# Reading a Binder Interface, One Change at a Time

Let's begin with the surface the binder covers: a patch rich in aromatic side chains, with basic residues along one side and acidic ones along another. It belongs to an FCP1 homology domain-containing protein from Leptolinea, and the binder is a small helical protein of 66 residues. Everything here, structures and outcomes alike, was computed, not measured. When I say that binding changed, I mean that a structure prediction model judged the variant's interface more or less favorably.

The target sequence: MNYLMIRQKIDQFNSNGGNSPDPSHPRILIFTEGTVLGYRHWWEFFQVKNYVPIGRCVEKILGWEKQGAQIVYLTSCRKQADVAAIRDILVGAGFPGCCLYYRGQNEEYHYIAEQIVPDVLIEDDCRSIGGRRNWTITYIQPEIKERIHSIVVPEFHGIDHLPADLSALLT

The starting binder: MSLPEVEAAMRLVVSTFTSEDEADDFLRRAVRFRHANGGEPPDEFFEFAREEYQAARERIRRRERR

Folding the sequences together gives this model.
Amino acid sequence: MNYLMIRQKIDQFNSNGGNSPDPSHPRILIFTEGTVLGYRHWWEFFQVKNYVPIGRCVEKILGWEKQGAQIVYLTSCRKQADVAAIRDILVGAGFPGCCLYYRGQNEEYHYIAEQIVPDVLIEDDCRSIGGRRNWTITYIQPEIKERIHSIVVPEFHGIDHLPADLSALLT
Amino acid sequence: MSLPEVEAAMRLVVSTFTSEDEADDFLRRAVRFRHANGGEPPDEFFEFAREEYQAARERIRRRERR
Repeated sequence: MNYLMIRQKIDQFNSNGGNSPDPSHPRILIFTEGTVLGYRHWWEFFQVKNYVPIGRCVEKILGWEKQGAQIVYLTSCRKQADVAAIRDILVGAGFPGCCLYYRGQNEEYHYIAEQIVPDVLIEDDCRSIGGRRNWTITYIQPEIKERIHSIVVPEFHGIDHLPADLSALLT
Repeated sequence: MSLPEVEAAMRLVVSTFTSEDEADDFLRRAVRFRHANGGEPPDEFFEFAREEYQAARERIRRRERR
């Protein structure tokens, strides 16, 4: 049974400057809404509880975890009830990983990403709402950004096209 | 569901928003979904969603001033 912890704040998540110190266990930070969660029907968008996995993303991420990846998620939701709904969707659908992060008051996505300093950051391109000005990687400090492999997928396209092999994902 | 039924359900959900962030997030979701869905839903539906967003935002700003 997978038990995904909801986290707002990162305390000592990466004591060695963010990235995983073990290259055989790379950390992957994956955004949820628009990247691996979407909607079935056009009338469902106004309720968070209606999100569903896109394509076969759960199998893909499970494969990365079995190869040693540490999976963490970041939701766009801010309200506790909505974040809990996203957590329940992830758990119910079988998403692996330890943690679901969300922004607190006056926080930006890149604040959280800069504390995690993942080896891989997976987010969608937000094309409909402004594109790269909404990418988290755009705002990460240069010194930290150079340590992150950034992957940007088309909005609501999912991640099925990404490599199943973890070593290929890292390059 | 018929369009009037979807609009009534949407209005009910939007009526529960208590912060401008909730309203802004709702509009962002509407825009993102419309784009991803290739414009399949009627334009009138998304205009309705924009109107509900504006009403919610104004309602919230008025309440915060009191």

On the target, Trp42, Trp43, Phe45 and Phe46 formed the aromatic center. Lys79 lay toward one side, Asp124 and Glu155 toward another, with Ser128, Ile129 and Phe156 nearby. In the starting model, the binder's Phe26, Phe33 and Phe45 met the aromatic center, Glu22 paired with Lys79, and Arg32 paired with Asp124 and Glu155.

Each variant was built on the running best and compared with it. Only a variant with a better prediction replaced it; otherwise its changes were dropped.

## 1. A9G, D21S and V31A

This variant changed three helix positions, A9G, D21S and V31A, and predicted binding was reduced. Before, the binder's Ala9 touched the target's Phe46, Asp21 grazed Arg78, and Val31 sat against Ser128 and Ile129. The new interface could not be placed with confidence, so its contacts can't be read. All three side chains became smaller, which may have cost packing, but no single change can be blamed.

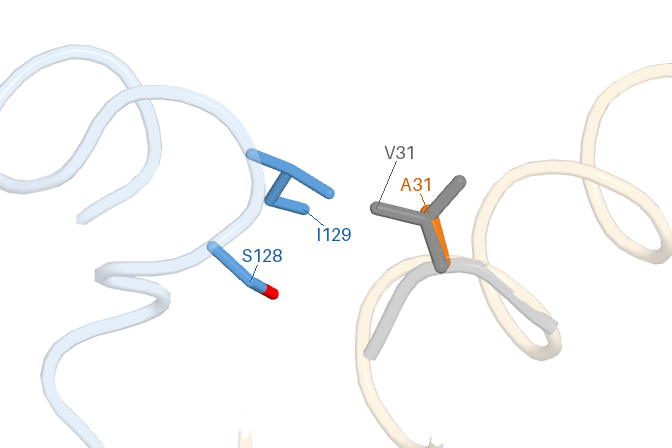
Close-up of V31A near the target's Ser128 and Ile129, with the old side chain in gray, the new one in orange and the target's residues in blue. Only one of the repeated predictions is pictured each time, with dashes for its possible hydrogen bonds; a bond that most other predictions lack is treated as absent in the text.

## 2. V6T, F33E, A36S and A49G

Here the changes were V6T, F33E, A36S and A49G, and together they were predicted to destabilize the complex strongly. The binder's Phe33, in helix 2, had rested against the target's Tyr39, His41, Trp42 and Phe45. Val6 had met Trp43 and Phe46, Ala36 had met Phe156, and Ala49 had made only slight contact with Phe45. No reliable new pose emerged. Glu33 probably suited its aromatic surroundings poorly because it is charged, though the other three changes share the result.

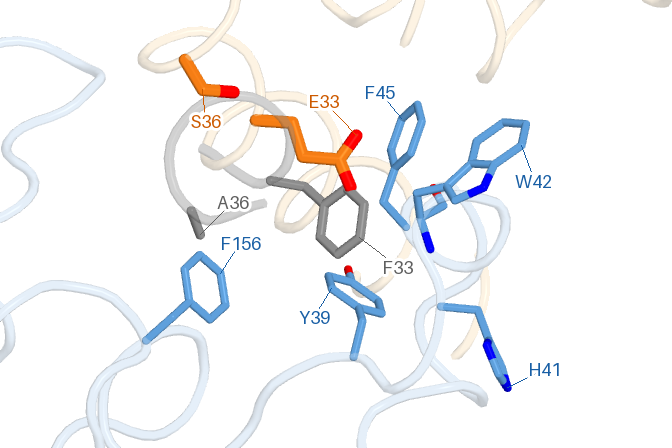
Close-up of F33E and A36S, with the variant laid onto the earlier design's pose, near the target's Tyr39, His41, Trp42, Phe45 and Phe156.

## 3. V31A, F33D and P42V

Next came V31A, F33D and P42V, and predicted binding was reduced. Val31 had covered the target's Ser128 and Ile129, Phe33 had covered the aromatic group, and Pro42, in a loop, had leaned on Trp42. The model gave no dependable picture of the replacements. A charged Asp33 in place of an aromatic ring is a plausible contributor, but this variant did not isolate it.

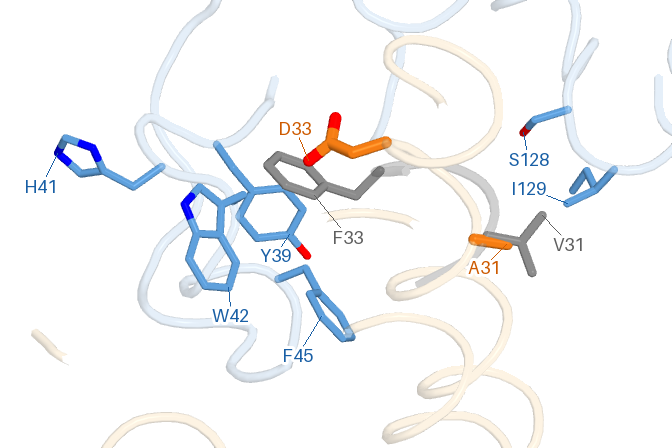
Close-up of F33D and V31A, with the variant laid onto the earlier design's pose, near the target's Tyr39, His41, Trp42, Phe45, Ser128 and Ile129.

## 4. M1I

A single change at the binder's first residue, M1I, left predicted binding unchanged. Met1 had only brushed the target's Trp43, while Ile1 packed against it more fully. Both side chains are greasy, which may be why the swap mattered so little at this edge of the interface.

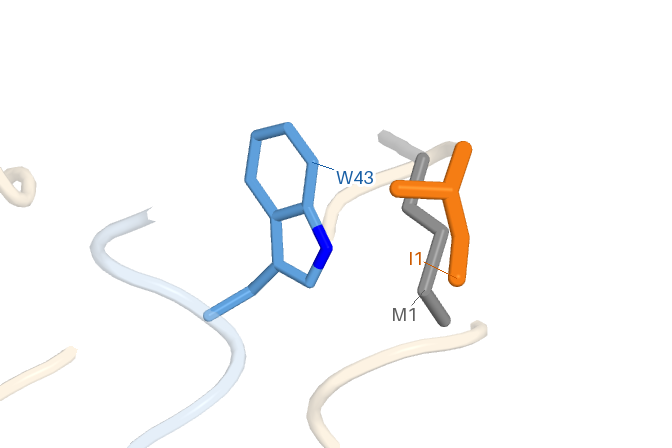
Close-up of M1I near the target's Trp43.

## 5. A9Y, D21Q, H35T and F46L

The changes were A9Y, D21Q, H35T and F46L, and the variant was predicted to bind less well. Ala9 had touched the target's Phe46 and His35 had packed on Ser128; Asp21 and the binder's Phe46 had made only marginal contact, with Arg78 and the target's Phe45 respectively. The new contacts were too uncertain to read. Tyr9 is much larger than Ala9 and may have crowded the helix, but that remains a guess among four changes.

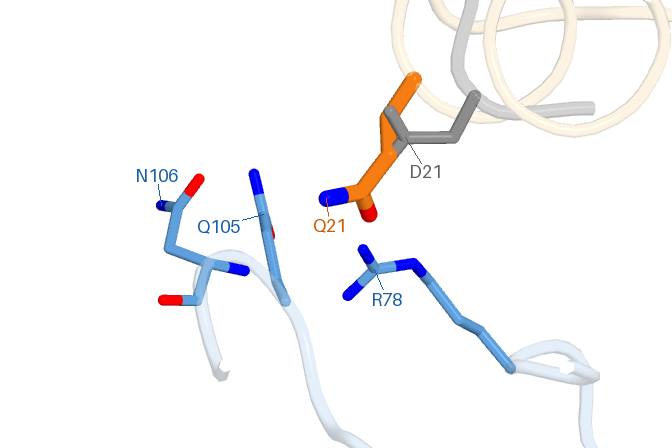
Close-up of D21Q near the target's Arg78, Gln105 and Asn106.

## 6. M10W, R29K, A36S and F45Y

With M10W, R29K, A36S and F45Y, predicted binding was again reduced. Met10 had packed on the target's Phe45 and Phe46, and Arg29 had hydrogen-bonded to the backbone of Phe45. Ala36 had touched Phe156, and the binder's own Phe45 had packed on Trp42 and Phe45. None of the replacements could be placed confidently. Trp10 is bulkier than Met10, so crowding is possible, but the contacts don't settle which change mattered.

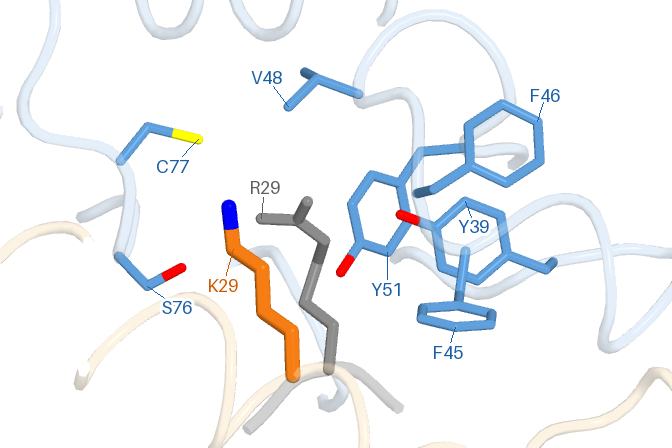
Close-up of R29K near the target's Tyr39, Phe45, Phe46, Val48, Tyr51, Ser76 and Cys77.

## 7. F26Q

The single change F26Q, in helix 2, left predicted binding about where it was. Phe26 had packed on the target's Phe45 and Phe46, whereas Gln26 only grazed Phe46. Arg29 lost its hydrogen bond to the backbone of Phe45, Arg32 lost packing on Glu155 and Phe156, and Glu22 came near the like-charged Asp82. Glu40 gained packing on Trp42. On paper that is a net loss, so the contacts don't explain the steady prediction.

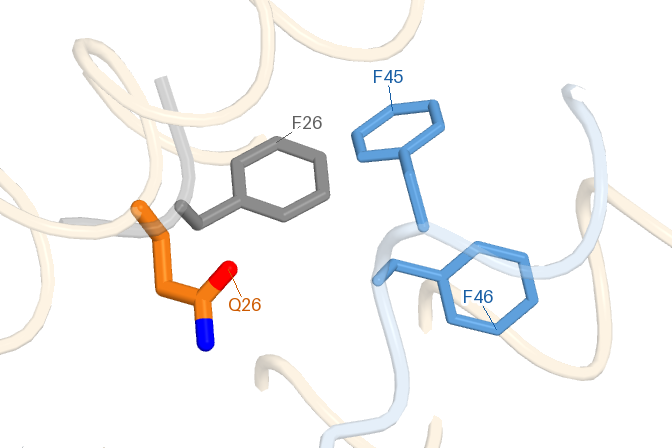
Close-up of F26Q near the target's Phe45 and Phe46.

## 8. F26N, H35Y, A36N and A49G

Four changes, F26N, H35Y, A36N and A49G, produced no real shift in predicted binding. Asn26 gave up the contacts of Phe26 with the target's Phe45 and Phe46, and Gly49 lost a slight touch on Phe45. Meanwhile Tyr35 reached Arg127 as well as Ser128, and Asn36 hydrogen-bonded to Glu155 while still packing on Phe156. Arg29 exchanged its bond to the backbone of Phe45 for one to Tyr51. Gains at positions 35 and 36 may have offset the losses.

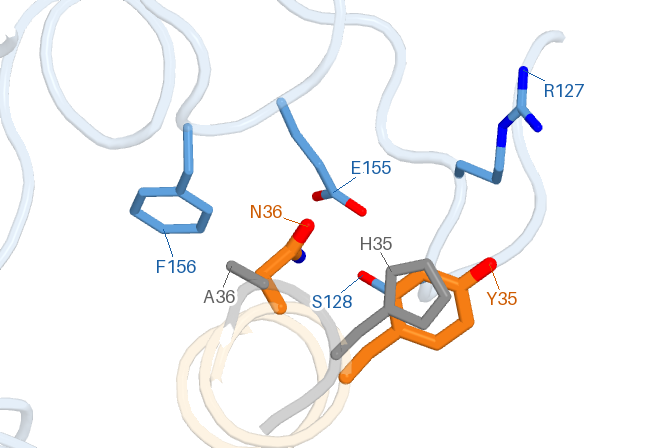
Close-up of H35Y and A36N near the target's Arg127, Ser128, Glu155 and Phe156.

## 9. M10W, R32H, P42L and F45Q

This variant combined M10W, R32H, P42L and F45Q, and it was predicted to destabilize the complex by a wide margin. Arg32 had formed salt bridges with the target's Asp124 and Glu155 and packed on Ile129 and Phe156. Met10, Pro42 and the binder's Phe45 had all served the aromatic center. No confident pose replaced that arrangement. His carries less positive charge than Arg at neutral pH, which probably weakened the acidic pairing, though three other changes came with it.

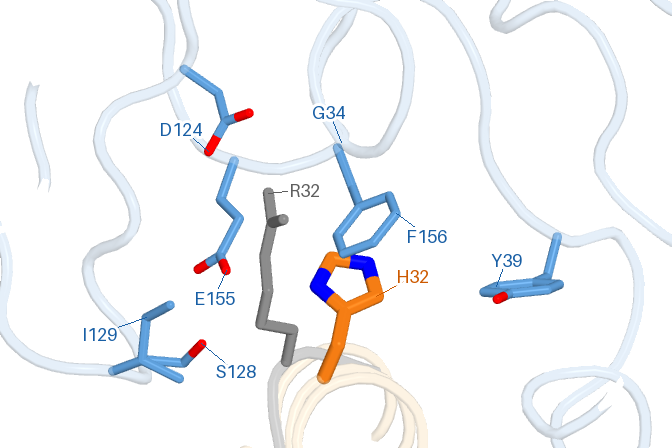
Close-up of R32H, with the variant laid onto the earlier design's pose, near the target's Gly34, Tyr39, Asp124, Ser128, Ile129, Glu155 and Phe156.

## 10. M10L, V31I, R32I and F45Y

Now M10L, V31I, R32I and F45Y went in together, and predicted binding was greatly reduced. Three of these changes kept broadly similar side chains near the target's Phe45, Trp42 and Ile129. R32I was the drastic one: Ile has no charge to offer Asp124 or Glu155. That makes it a likely contributor, not a proven cause, and the new pose was too uncertain to check.

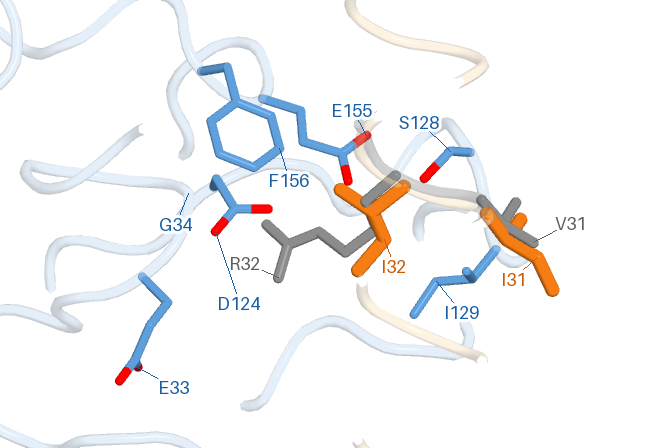
Close-up of R32I and V31I near the target's Glu33, Gly34, Asp124, Ser128, Ile129, Glu155 and Phe156.

## 11. F33N

The lone change F33N was predicted to stabilize the complex, and it became part of the running best. Phe33 had packed on the target's Tyr39, His41, Trp42 and Phe45. Asn33 kept Trp42 and Phe45, and its side chain added a hydrogen bond to the backbone of Trp42. A small, polar, uncharged side chain probably served here because it could bond to that backbone while still touching the rings.

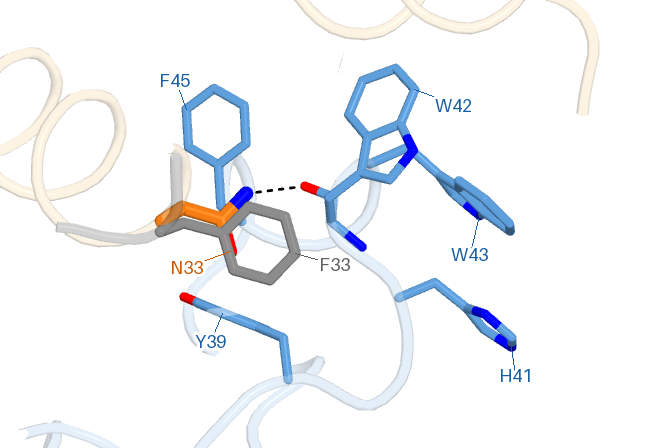
Close-up of F33N near the target's Tyr39, His41, Trp42, Trp43 and Phe45.

## 12. V13H, A36G and G38S

Built on F33N, this variant added V13H, A36G and G38S; predicted binding was greatly improved, and all three changes were carried forward. His13 kept the target's Phe46 but let go of Gln47, and Gly36 gave up Phe156. Ser38, in a loop where Gly38 had made no steady contact, packed on Tyr39 and His41. Its side chain hydrogen-bonded to the backbone of Tyr39, and its own backbone paired with that of Trp42.

Elsewhere, Thr16 bonded to Lys79, Asp21 to the backbone of Asn106, and Asp25 formed a salt bridge with Arg78, while Arg29 lost its bonds to the backbones of Phe45 and Phe46. The new polar contacts plausibly helped, but the three changes were never separated.

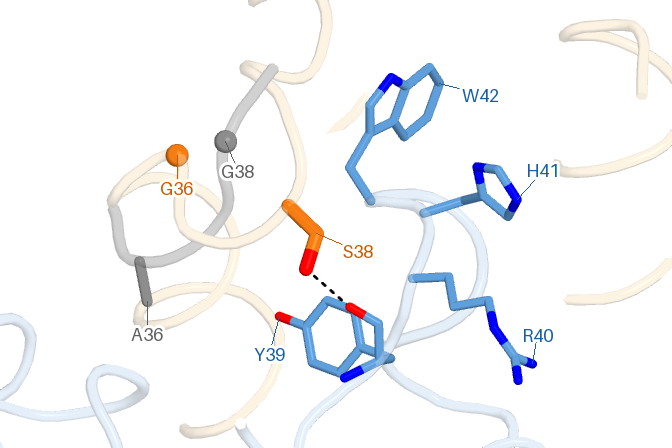
Close-up of G38S and A36G, with the old binder laid onto the new pose, near the target's Tyr39, Arg40, His41 and Trp42.

## 13. D21N, F26G, R32W and P42A

On the new running best came D21N, F26G, R32W and P42A, and the complex was predicted to be strongly destabilized. Asp21 had held a salt bridge with the target's Arg78, Phe26 had covered Phe45 and Phe46, Arg32 had paired with Asp124 and Glu155, and Pro42 had met Trp42. The replacements had no trustworthy pose. Trp32 is large but uncharged, so losing the acidic pairing probably hurt, alongside whatever the other changes cost.

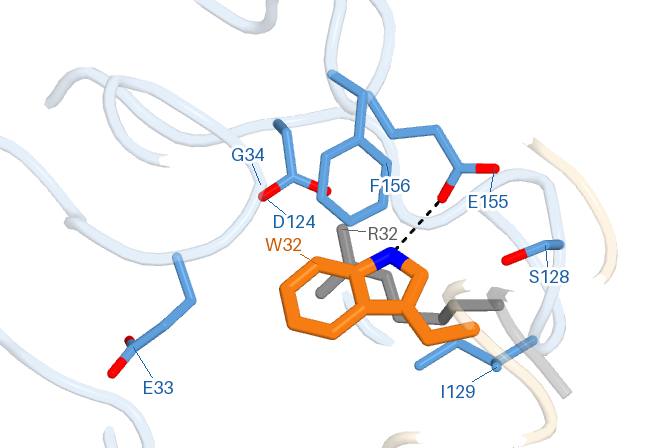
Close-up of R32W near the target's Glu33, Gly34, Asp124, Ser128, Ile129, Glu155 and Phe156.

## 14. V6A, S19T, R28E and H35Q

The changes V6A, S19T, R28E and H35Q together improved predicted binding, and all four joined the running best. Ala6 touched the target's Trp42, Trp43 and Phe46 only lightly, where Val6 had packed on Trp43. Glu28 packed on Ile129, which Arg28 had only skimmed, and Gln35 held on to Ser128 as His35 had. Thr19 made no steady contact, like Ser19 before it, and the binder's Phe45 picked up Trp43. These shifts are modest, and they don't show which change mattered.

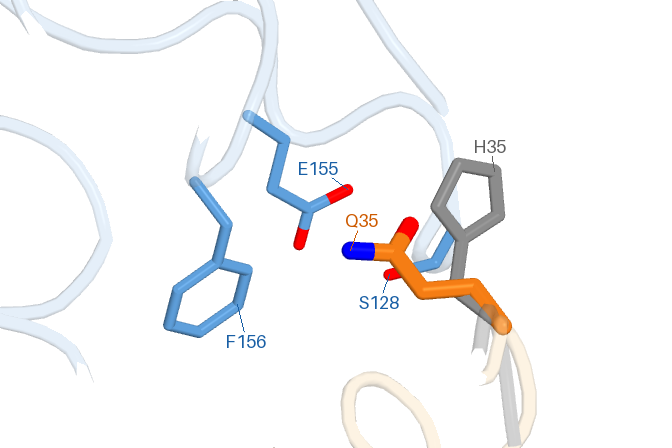
Close-up of H35Q near the target's Ser128, Glu155 and Phe156.

## 15. D21Q

Tested alone, D21Q left predicted binding essentially unchanged. Asp21 had formed a salt bridge with the target's Arg78 and a hydrogen bond to the backbone of Asn106. Gln21 lost both but packed on Arg78 and Gln105. Being polar, Gln probably remained comfortable there, and the negative charge looked dispensable at this position.

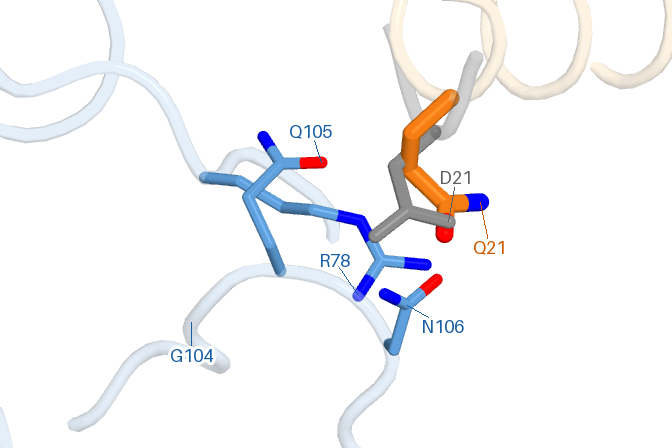
Close-up of D21Q near the target's Arg78, Gly104, Gln105 and Asn106.

## 16. M1V, N33M, P41W and F45V

With M1V, N33M, P41W and F45V, predicted binding was greatly reduced. Val1 still packed on the target's Trp43, and Trp41 on Trp42. Met33 kept Tyr39, Trp42 and Phe45 but lost Asn33's hydrogen bonds to Tyr39 and to the backbone of Trp42. Val45 kept only Trp42, losing Trp43 and Phe45. Asn37 and Ser38 also lost contacts with Phe156 and Tyr39. Met's side chain cannot replace Asn's hydrogen bonds, a likely part of the cost.

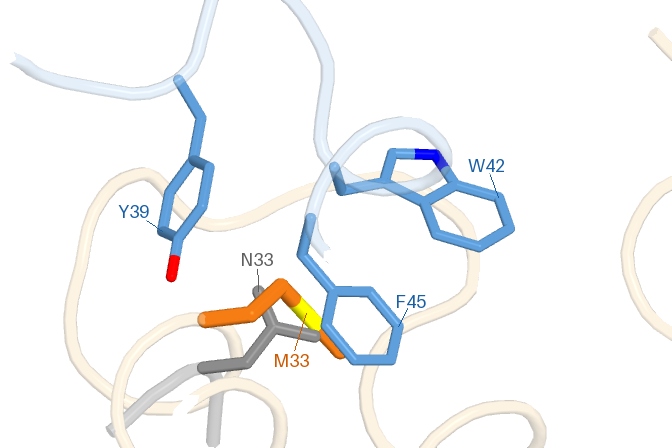
Close-up of N33M near the target's Tyr39, Trp42 and Phe45.

## 17. R32E

The last variant made one change, R32E, and predicted binding was reduced. Arg32 had formed salt bridges with the target's Asp124 and Glu155 and packed on Ile129 and Phe156. Glu32 kept only Phe156 and sat close to Glu155, a like charge. Repulsion there, together with the lost pairing, is the likely reason.

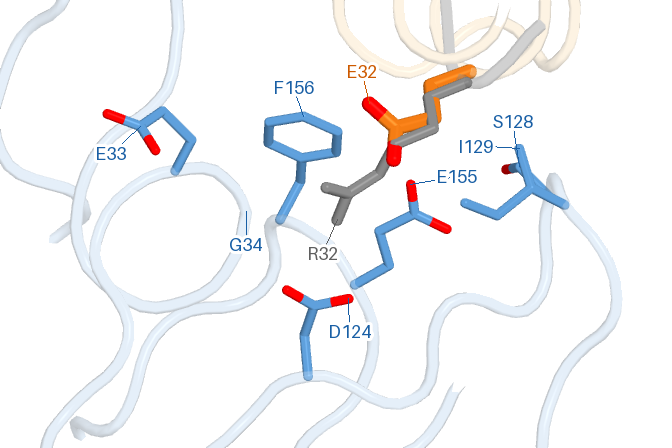
Close-up of R32E near the target's Glu33, Gly34, Asp124, Ser128, Ile129, Glu155 and Phe156.

## What this target wants from a binder

The running best after variant 14 was therefore the final design. It carried V6A, V13H, S19T, R28E, F33N, H35Q, A36G and G38S, and its predicted binding was far better than that of the start.

The final binder: MSLPEAEAAMRLHVSTFTTEDEADDFLERAVRNRQGNSGEPPDEFFEFAREEYQAARERIRRRERR

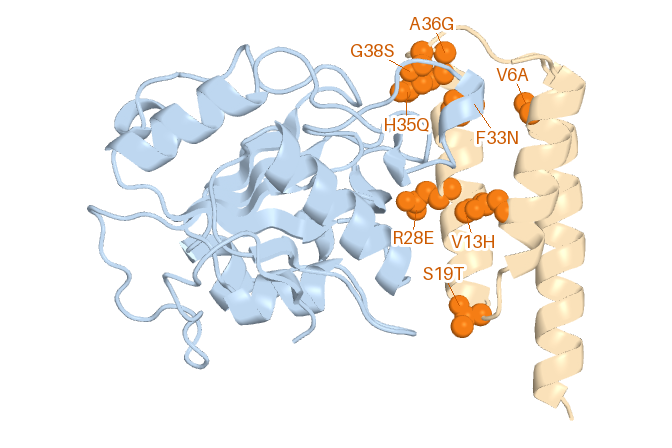
The whole final complex, with the target in pale blue, the binder in pale orange and the side chains that differ from the start as orange spheres.

The clearest lesson concerns binder position 32. The predictions favor Arg there, facing the target's Asp124 and Glu155. Glu alone reduced predicted binding, and His, Ile and Trp each appeared in variants that fared much worse. Avoid a negative charge, and be wary of giving up the positive one.

At position 33, they favor Asn, which improved on Phe by itself and reached the backbone of the target's Trp42. Asp, Glu and Met all came in losing combinations, so the case against them is suggestive only.

Around the target's aromatic center, the final design kept Met10, Pro41, Pro42 and Phe45 on the binder. Every variant that altered any of these lost predicted binding, but always with other changes alongside, so keeping them is the cautious choice. Phe26 looked less critical: Gln alone was tolerated.

Near the target's Tyr39 and His41, Ser38 is worth keeping for its polar contacts, although its benefit was never isolated from V13H and A36G. Toward Arg78 and Lys79, the final design used acidic Asp21, Asp25 and Glu22. Of these, Asp21 could become Gln without predicted loss; the other two were never changed.

Overall, the predictions favor greasy and aromatic side chains over the target's ring-rich center, a positive charge facing its acids, and small polar groups where its backbone can be reached.